Substitutions in an antibody Fv modelled against a Hippea FeoA family protein

The target is a FeoA family protein from Hippea.

Target sequence: MKLTNGEVGKSYIVASIDGGCIAKDRILKLGIIPGSTITIKRKAPLRGPFMVEVNGSDVVLGRGIASKIAIVEIK

Starting Fv, numbered sequentially along each chain: VH: QVQLVQSGSEVKKPGASVKVSCKASGYTFTSHALSWVRQAPGQGLEWMGWIIPEYGVTKYGNNLQGRVTVTTDTSTATAYMEVRSLTSDDTAVYYCARLRTYDSDDYSAVWGQGTLVTVSS VL: DVVMTQSPLSLPVTLGQPASISCRSSQSLLDSDGNSYLNWFQQRPGQSPRRLIYKASNRDSGVPDRFSGSGSGTTFTLKISRVEAEDVGIYYCMQTLSTRDTFGQGTKVEIK

Structure prediction before any mutation:
Amino acid sequence: MKLTNGEVGKSYIVASIDGGCIAKDRILKLGIIPGSTITIKRKAPLRGPFMVEVNGSDVVLGRGIASKIAIVEIK
Amino acid sequence: QVQLVQSGSEVKKPGASVKVSCKASGYTFTSHALSWVRQAPGQGLEWMGWIIPEYGVTKYGNNLQGRVTVTTDTSTATAYMEVRSLTSDDTAVYYCARLRTYDSDDYSAVWGQGTLVTVSS
Amino acid sequence: DVVMTQSPLSLPVTLGQPASISCRSSQSLLDSDGNSYLNWFQQRPGQSPRRLIYKASNRDSGVPDRFSGSGSGTTFTLKISRVEAEDVGIYYCMQTLSTRDTFGQGTKVEIK
Repeated sequence: MKLTNGEVGKSYIVASIDGGCIAKDRILKLGIIPGSTITIKRKAPLRGPFMVEVNGSDVVLGRGIASKIAIVEIK
Repeated sequence: QVQLVQSGSEVKKPGASVKVSCKASGYTFTSHALSWVRQAPGQGLEWMGWIIPEYGVTKYGNNLQGRVTVTTDTSTATAYMEVRSLTSDDTAVYYCARLRTYDSDDYSAVWGQGTLVTVSS
Repeated sequence: DVVMTQSPLSLPVTLGQPASISCRSSQSLLDSDGNSYLNWFQQRPGQSPRRLIYKASNRDSGVPDRFSGSGSGTTFTLKISRVEAEDVGIYYCMQTLSTRDTFGQGTKVEIK
């Protein structure tokens, strides 16, 4: 499941980061790594950006970057 | 039937490390998280961490950071938990348990038999 | 971390009488799917814990129907309708909504 398919208000575990070295480097610089807890706070409509919380900070992600973040939900 | 079978009891000196194994059977090992929980004598349950074997992703309890490592060997369906720099406060029964699932209707909570680790000088 | 608080911590009971254990969480355990991710475990003397209840109110397989769970959000209750001798032990609530599991302190159930 990709971050783009996640629900607003839910927390997930980052399972893996797909894509090339540039995309991975950008995602790592936002503090998002495998094992991070990521919470979807807002999805802008019409293919707009995502607001997520990671490491206690709000981060805005474009859909392209968000689509490279695999998430799992285990409860 | 789902089973978690742990390695035998251990006696360690302060400063040593201990590694407890947990052999899983009766399910696809990579399909569930596996948790580690300990219980000091006369005390409650303390969550140590979990691992998602499919991705090798871990989370640990805040009181244990830096000393605990959880790993898996998917070829043998075995999880391992290591505690380094042991003190007498680490004397406890250590459990592996399957406590989380992807499927909300899953009746998958299974505990190992526990492994007593005694730390004494 | 989500703090789980049980009461009472010690519960002397009379055989055949009802018993009730409370658990409160410092944060809501209610997910957007409508479930509260609160579990109840029983640990008999000298044994591994056993799950009794998942998602606040669902009885696990093989658990006698004298055990029931209720509650949502931040407040939860485990009830035993008629206590039997085999129910002696320590009962724990545990939340799995957060990615870091937390247990309550435990409630020791003893026969008077």

All structures and effects described here are predictions, and none rests on a binding measurement.

The first mutant combines heavy-chain p.Tyr55Leu and p.Lys59Val with light-chain p.Ser32Asn. In the starting design, which serves as the template, Tyr55 rests on target Ala15 and Val72, Lys59 hydrogen-bonds to target Thr37 and the Gly35 backbone, and Ser32 hydrogen-bonds to target Glu7. Predicted binding is greatly reduced, and the template is kept. The mutant cannot be placed reliably on the target. Valine cannot make lysine's side-chain hydrogen bonds, but any of the substitutions could be responsible.

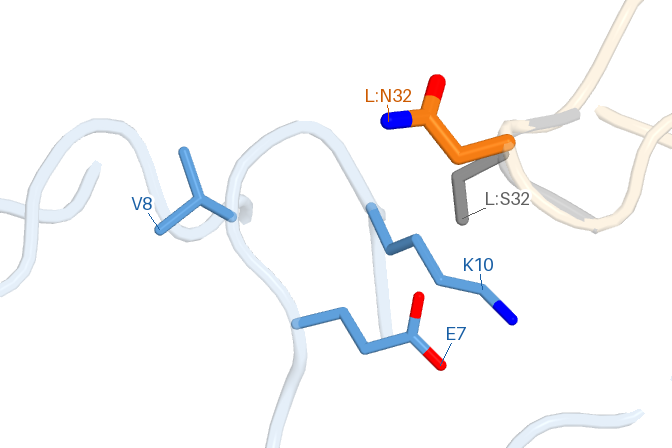
Light-chain p.Ser32Asn overlaid on the template pose near target Glu7, Val8 and Lys10, with the old side chain gray, the new one orange and target residues blue. In every panel, a dashed line is a polar contact in that particular model; the text goes by what most predictions agree on, which may be fewer bonds.

Heavy-chain p.Arg100Trp replaces an arginine that lies against target Ile74 and Lys75 and hydrogen-bonds to the Ile74 backbone. The mutant is a poorer predicted binder and is set aside. Tryptophan retains only the packing against Ile74, while heavy-chain Ala33 and Ile52 lose contact with that residue, suggesting that the rigid, bulky ring disturbs the fit around it.

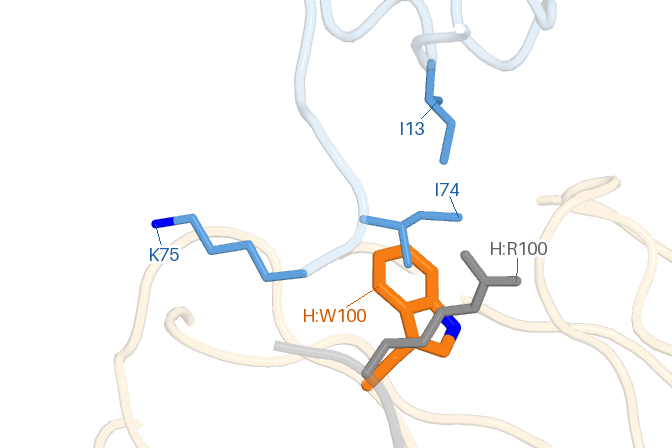
Heavy-chain p.Arg100Trp with target Ile13, Ile74 and Lys75.

Heavy-chain p.Leu99Met alters a CDR-H3 residue with no consistent target contact. Predicted binding is essentially unchanged, so leucine stays. Methionine grazes target Lys75, and heavy-chain Tyr107 gains a hydrogen bond to the Lys75 backbone, apparently to little effect.

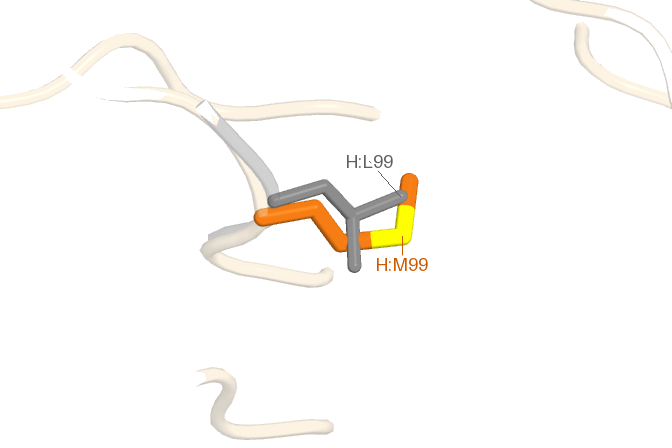
Heavy-chain p.Leu99Met, with no target residue near enough to draw.

Heavy-chain p.Tyr102Trp is next combined with light-chain p.Asp31Ser and p.Thr96Glu. Tyr102 contacts target Val72 and Ile74, Asp31 forms salt bridges with target Lys10 and Lys75 while lying near Glu73, and Thr96 touches target Lys75. This mutant is predicted to bind far worse and is discarded. No dependable model of the complex emerges. Crowding by the larger ring and loss of the salt bridges are both plausible causes.

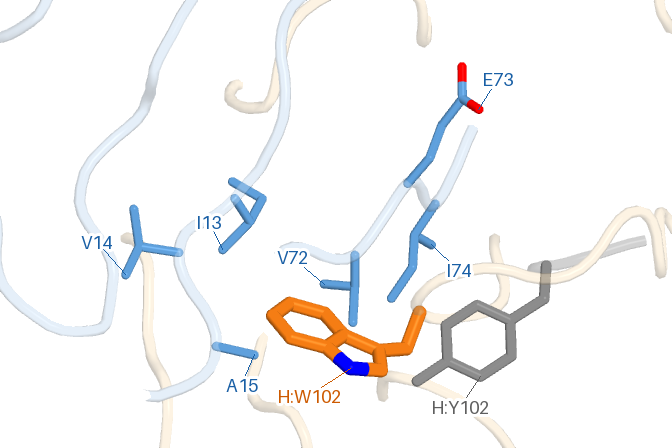
Heavy-chain p.Tyr102Trp overlaid on the template pose, with target Ile13 to Ala15 and Val72 to Ile74.

Heavy-chain p.Asp103Lys reverses the charge of a CDR-H3 residue that has no stable contact with the target. Predicted binding is improved, and this mutant becomes the template. The lysine makes no lasting contact either, so the contacts do not explain the gain.

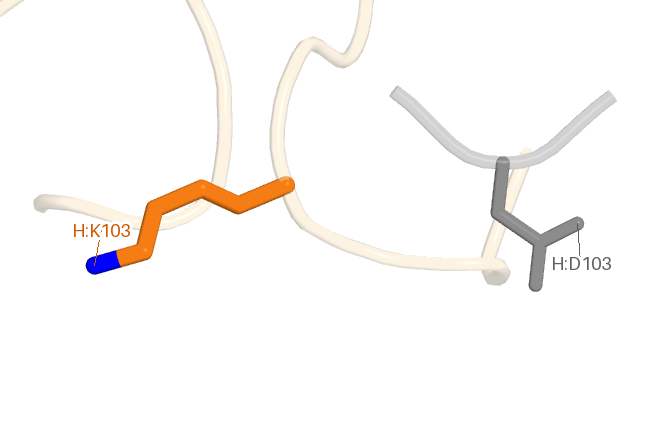
Heavy-chain p.Asp103Lys, with the earlier binder overlaid on the new pose and no target residue in drawing range.

Heavy-chain p.Ile52Thr and p.Tyr55Phe are introduced with light-chain p.Ser32Glu. Ile52 lay against target Ile74 in the starting design; in the template, Tyr55 contacts target Ala15 and Ser32 brushes target Glu7 and Lys10. The combination is predicted to diminish binding sharply and is dropped. Its binding mode is uncertain. A more polar residue at 52, the missing hydroxyl at 55 or an acid near target Glu7 could each contribute.

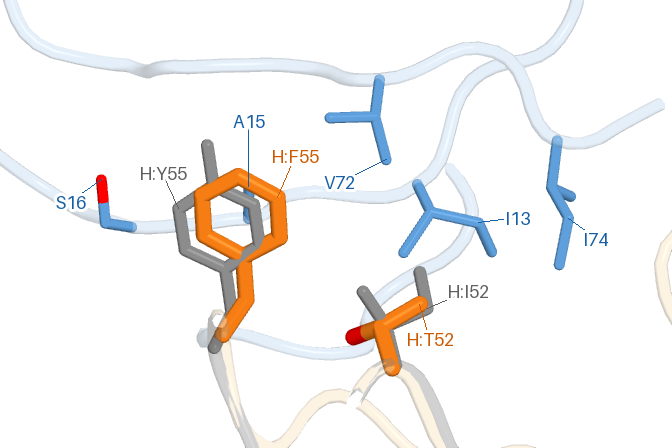
Heavy-chain p.Tyr55Phe and p.Ile52Thr overlaid on the template pose, with target Ile13, Ala15, Ser16, Val72 and Ile74.

Heavy-chain p.Leu34Met changes a CDR-H1 residue that does not engage the target. The mutant is predicted to bind about as well as the template, which is retained. Methionine also stays off the interface, consistent with a tolerated exchange of similar hydrophobic side chains.

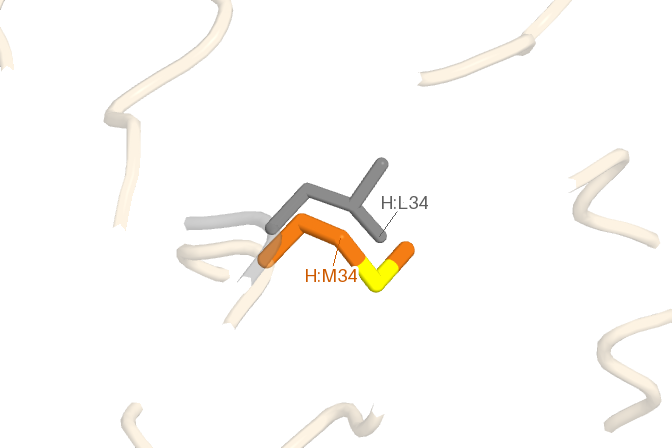
Heavy-chain p.Leu34Met, with no target residue close enough to show.

Light-chain p.Asp33Arg reverses a CDR-L1 charge at a position lacking any persistent target contact. Predicted binding is about the same, and the substitution is not kept. Arginine only skims target Glu7, and light-chain Asp31 is no longer close to the like charge of target Glu73. Both changes seem too peripheral to matter.

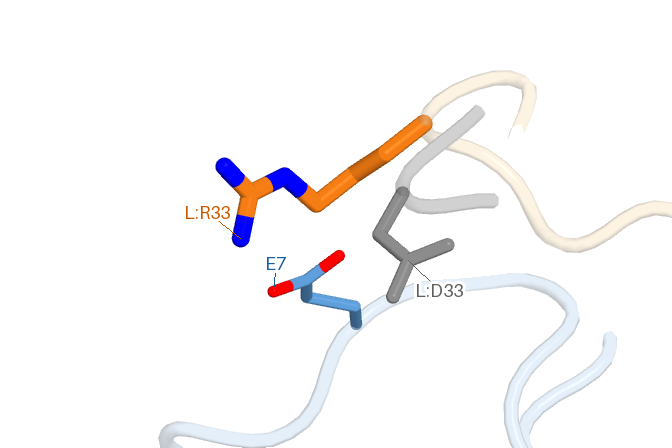
Light-chain p.Asp33Arg near target Glu7, with the earlier binder overlaid on the new pose.

Heavy-chain p.Thr101Arg and p.Tyr107Phe are tested with light-chain p.Ser32Thr. Thr101 shares a backbone-to-backbone hydrogen bond with target Lys75, which Tyr107 lightly touches, and Ser32 grazes target Glu7 and Lys10. There is no appreciable change in predicted binding, and the template stands. Arg101 preserves the hydrogen bond, as expected of a main-chain interaction. Thr32 settles against target Lys10, Phe107 loses touch with the target, and target Ile74 gains contact with heavy-chain Tyr102 but loses heavy-chain Ala33. These shifts may offset one another.

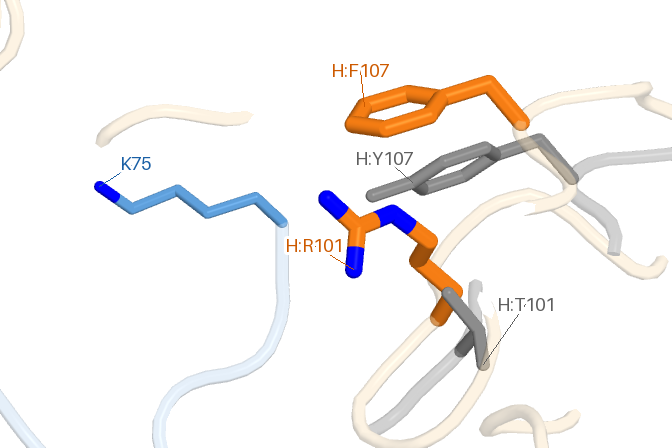
Heavy-chain p.Thr101Arg and p.Tyr107Phe with target Lys75.

Another mutant carries heavy-chain p.Ala33Val and p.Arg100Gly with light-chain p.Asp33Glu. Ala33 touches target Ile74, Arg100 contacts target Ile74 and Lys75 and bonds to the Ile74 backbone, and Asp33 has no regular partner. Predicted binding is effectively unchanged, and none of these is adopted. Val33 still meets Ile74, whereas Gly100 scarcely reaches Lys75. Glu33 forms a salt bridge with target Lys10 but approaches Glu7, and light-chain Ser32 meets target Gly9. Heavy-chain Ile52 leaves Ile74, and heavy-chain Lys59 and light-chain Thr99 lose their hydrogen bonds to target Thr37. Arginine thus appears dispensable here, although the other substitutions may compensate.

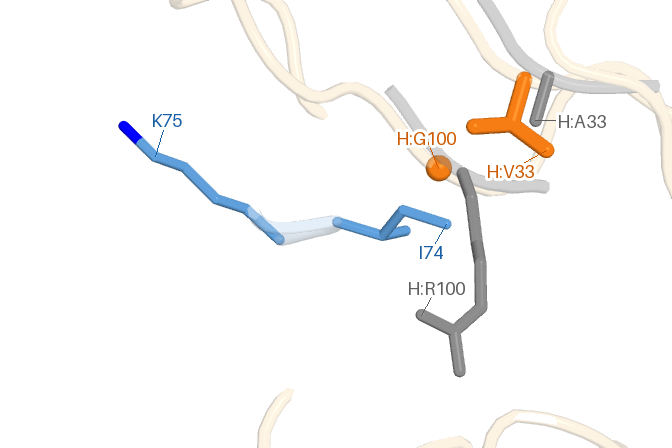
Heavy-chain p.Arg100Gly and p.Ala33Val with target Ile74 and Lys75.

Light-chain p.Tyr37Leu replaces a CDR-L1 ring in marginal contact with target Lys75. The substitution is predicted to boost binding and joins heavy-chain p.Asp103Lys in the template. Leucine itself makes no sustained contact. Light-chain Asp33, however, gains a salt bridge to target Lys10, and light-chain Asp31 no longer lies near target Glu73, while heavy-chain Ala33 loosens from target Ile74. The benefit may be indirect, with the smaller side chain letting the loop position its acids more favorably.

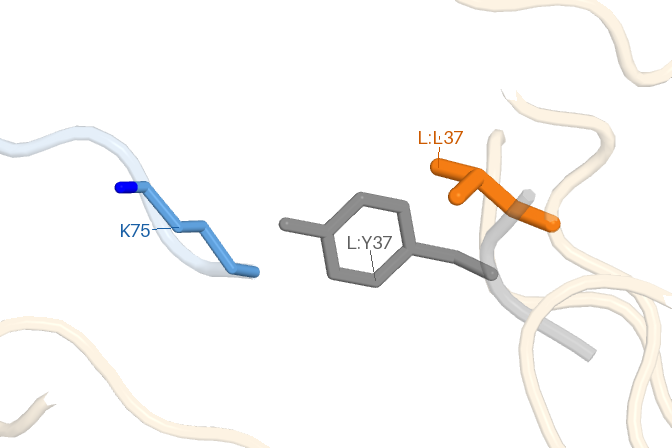
Light-chain p.Tyr37Leu with target Lys75.

Heavy-chain p.Asp105Lys affects another CDR-H3 aspartate without a stable target partner. The mutant is neither a better nor a poorer predicted binder and is not carried forward. Lys105 likewise finds no partner, which suggests that the gain at position 103 is not a general reward for positive charge.

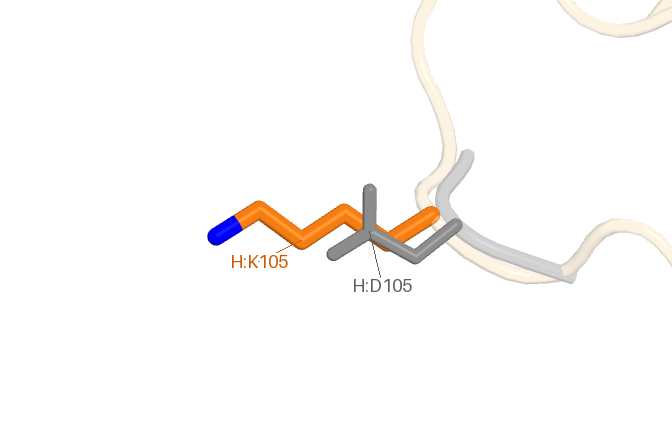
Heavy-chain p.Asp105Lys, with no target residue within drawing distance.

Light-chain p.Ser32Pro replaces a serine that now brushes target Gly9 and Lys10. Predicted binding stays level, and serine is retained. Proline sits more firmly on both residues, but light-chain Asp33 approaches the like charge of target Glu7 and heavy-chain Val57 loses target Ala15, possibly cancelling any benefit.

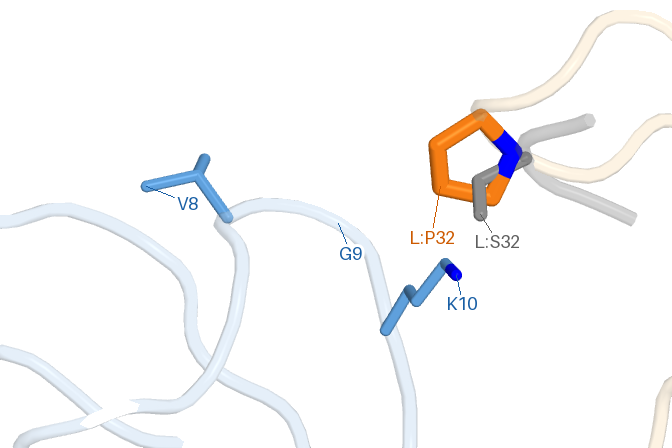
Light-chain p.Ser32Pro with target Val8, Gly9 and Lys10.

Heavy-chain p.Tyr55Asp exchanges the CDR-H2 ring covering target Ala15 and Val72 for a short acidic side chain. Predicted binding is severely reduced, leaving the template as it is. No reliable pose is obtained, but a carboxylate is costly to strip of water and is probably a poor cover for this nonpolar patch.

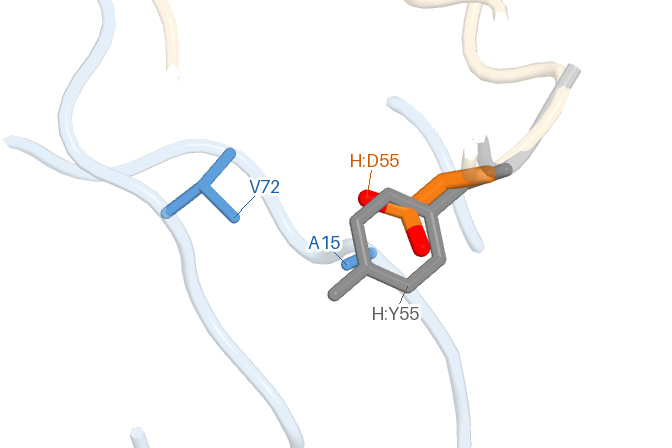
Heavy-chain p.Tyr55Asp overlaid on the template pose, with target Ala15 and Val72.

Heavy-chain p.Tyr55Lys puts a long, basic side chain in place of the same ring over target Ala15 and Val72. The result is a far poorer predicted binder, and tyrosine stays. Lysine reaches Val72 but not Ala15. Since either charge is disfavored, the site probably needs the broad, uncharged surface that tyrosine supplies.

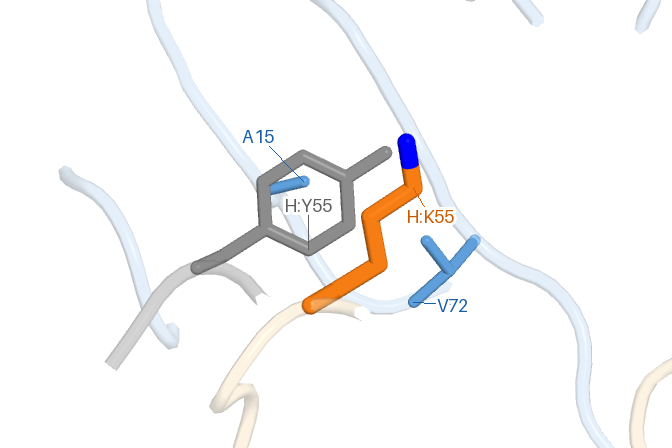
Heavy-chain p.Tyr55Lys with target Ala15 and Val72.

Heavy-chain p.Ile52His changes a CDR-H2 residue in light contact with target Ile13, Val72 and Ile74. The mutant is predicted to bind much worse and is not retained. Its placement is too uncertain to assign contacts. A polar ring may fit badly among these aliphatic residues, even though isoleucine touches them only lightly.

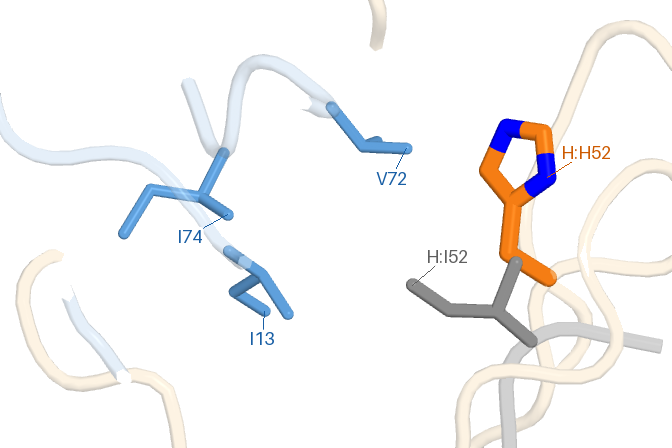
Heavy-chain p.Ile52His with target Ile13, Val72 and Ile74.

Heavy-chain p.Ala33Leu and p.Tyr102His are combined with light-chain p.Leu97Gln. In the template, Ala33 just reaches target Ile74, Tyr102 rests on target Val72, and Leu97 has no consistent contact. Predicted binding is improved, and all three substitutions are kept. Leu33 presses against Ile74 and His102 spans Val72 and Ile74, while Gln97 remains unengaged. Heavy-chain Arg100 loses its packing with target Lys75, and light-chain Asp33 its salt bridge to target Lys10. Closer enclosure of Ile74 is a likely explanation, though no single substitution can be credited.

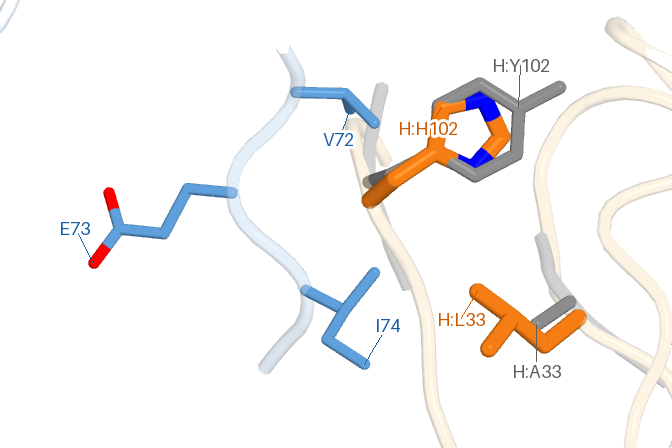
Heavy-chain p.Tyr102His and p.Ala33Leu with target Val72, Glu73 and Ile74.

This mutant is the best design overall and is predicted to bind far better than the starting Fv, through a confidently modelled interface. It carries heavy-chain p.Ala33Leu, p.Tyr102His and p.Asp103Lys with light-chain p.Tyr37Leu and p.Leu97Gln.

Final sequence: VH: QVQLVQSGSEVKKPGASVKVSCKASGYTFTSHLLSWVRQAPGQGLEWMGWIIPEYGVTKYGNNLQGRVTVTTDTSTATAYMEVRSLTSDDTAVYYCARLRTHKSDDYSAVWGQGTLVTVSS VL: DVVMTQSPLSLPVTLGQPASISCRSSQSLLDSDGNSLLNWFQQRPGQSPRRLIYKASNRDSGVPDRFSGSGSGTTFTLKISRVEAEDVGIYYCMQTQSTRDTFGQGTKVEIK

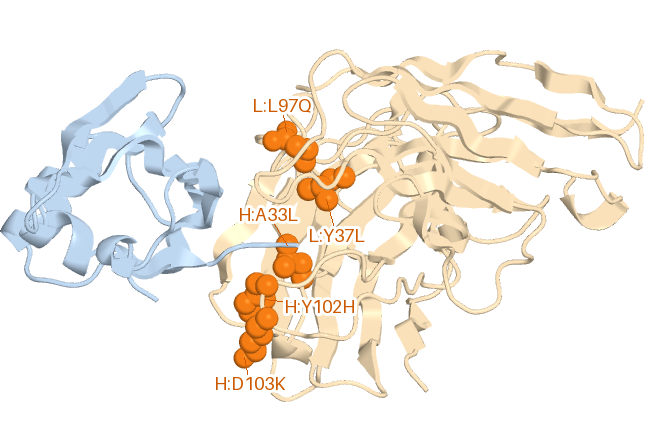
The final complex, with the target pale blue, the binder pale orange and side chains that differ from the start as orange spheres.

The predictions favor a binder that covers the target's nonpolar Ile13, Ala15, Val72 and Ile74 with closely fitting, mostly aliphatic or aromatic side chains. Heavy-chain Leu33, Trp50, Arg100 and His102 and light-chain Thr99 surround Ile74, while heavy-chain Tyr55 and Val57 cover Ala15, with isoleucine preferred at nearby heavy-chain position 52. Hydrogen bonds border this patch, running from heavy-chain Lys59 to target Gly35 and Thr37, from light-chain Thr99 to target Thr37, and from the backbone of heavy-chain residue 101 to target Lys75. Away from direct contact, lysine at heavy-chain 103 and leucine at light-chain 37 are favored, whereas extra contact with target Lys10 brings no consistent gain. The predictions argue against charge at heavy-chain 55, histidine at heavy-chain 52 and tryptophan at heavy-chain 100.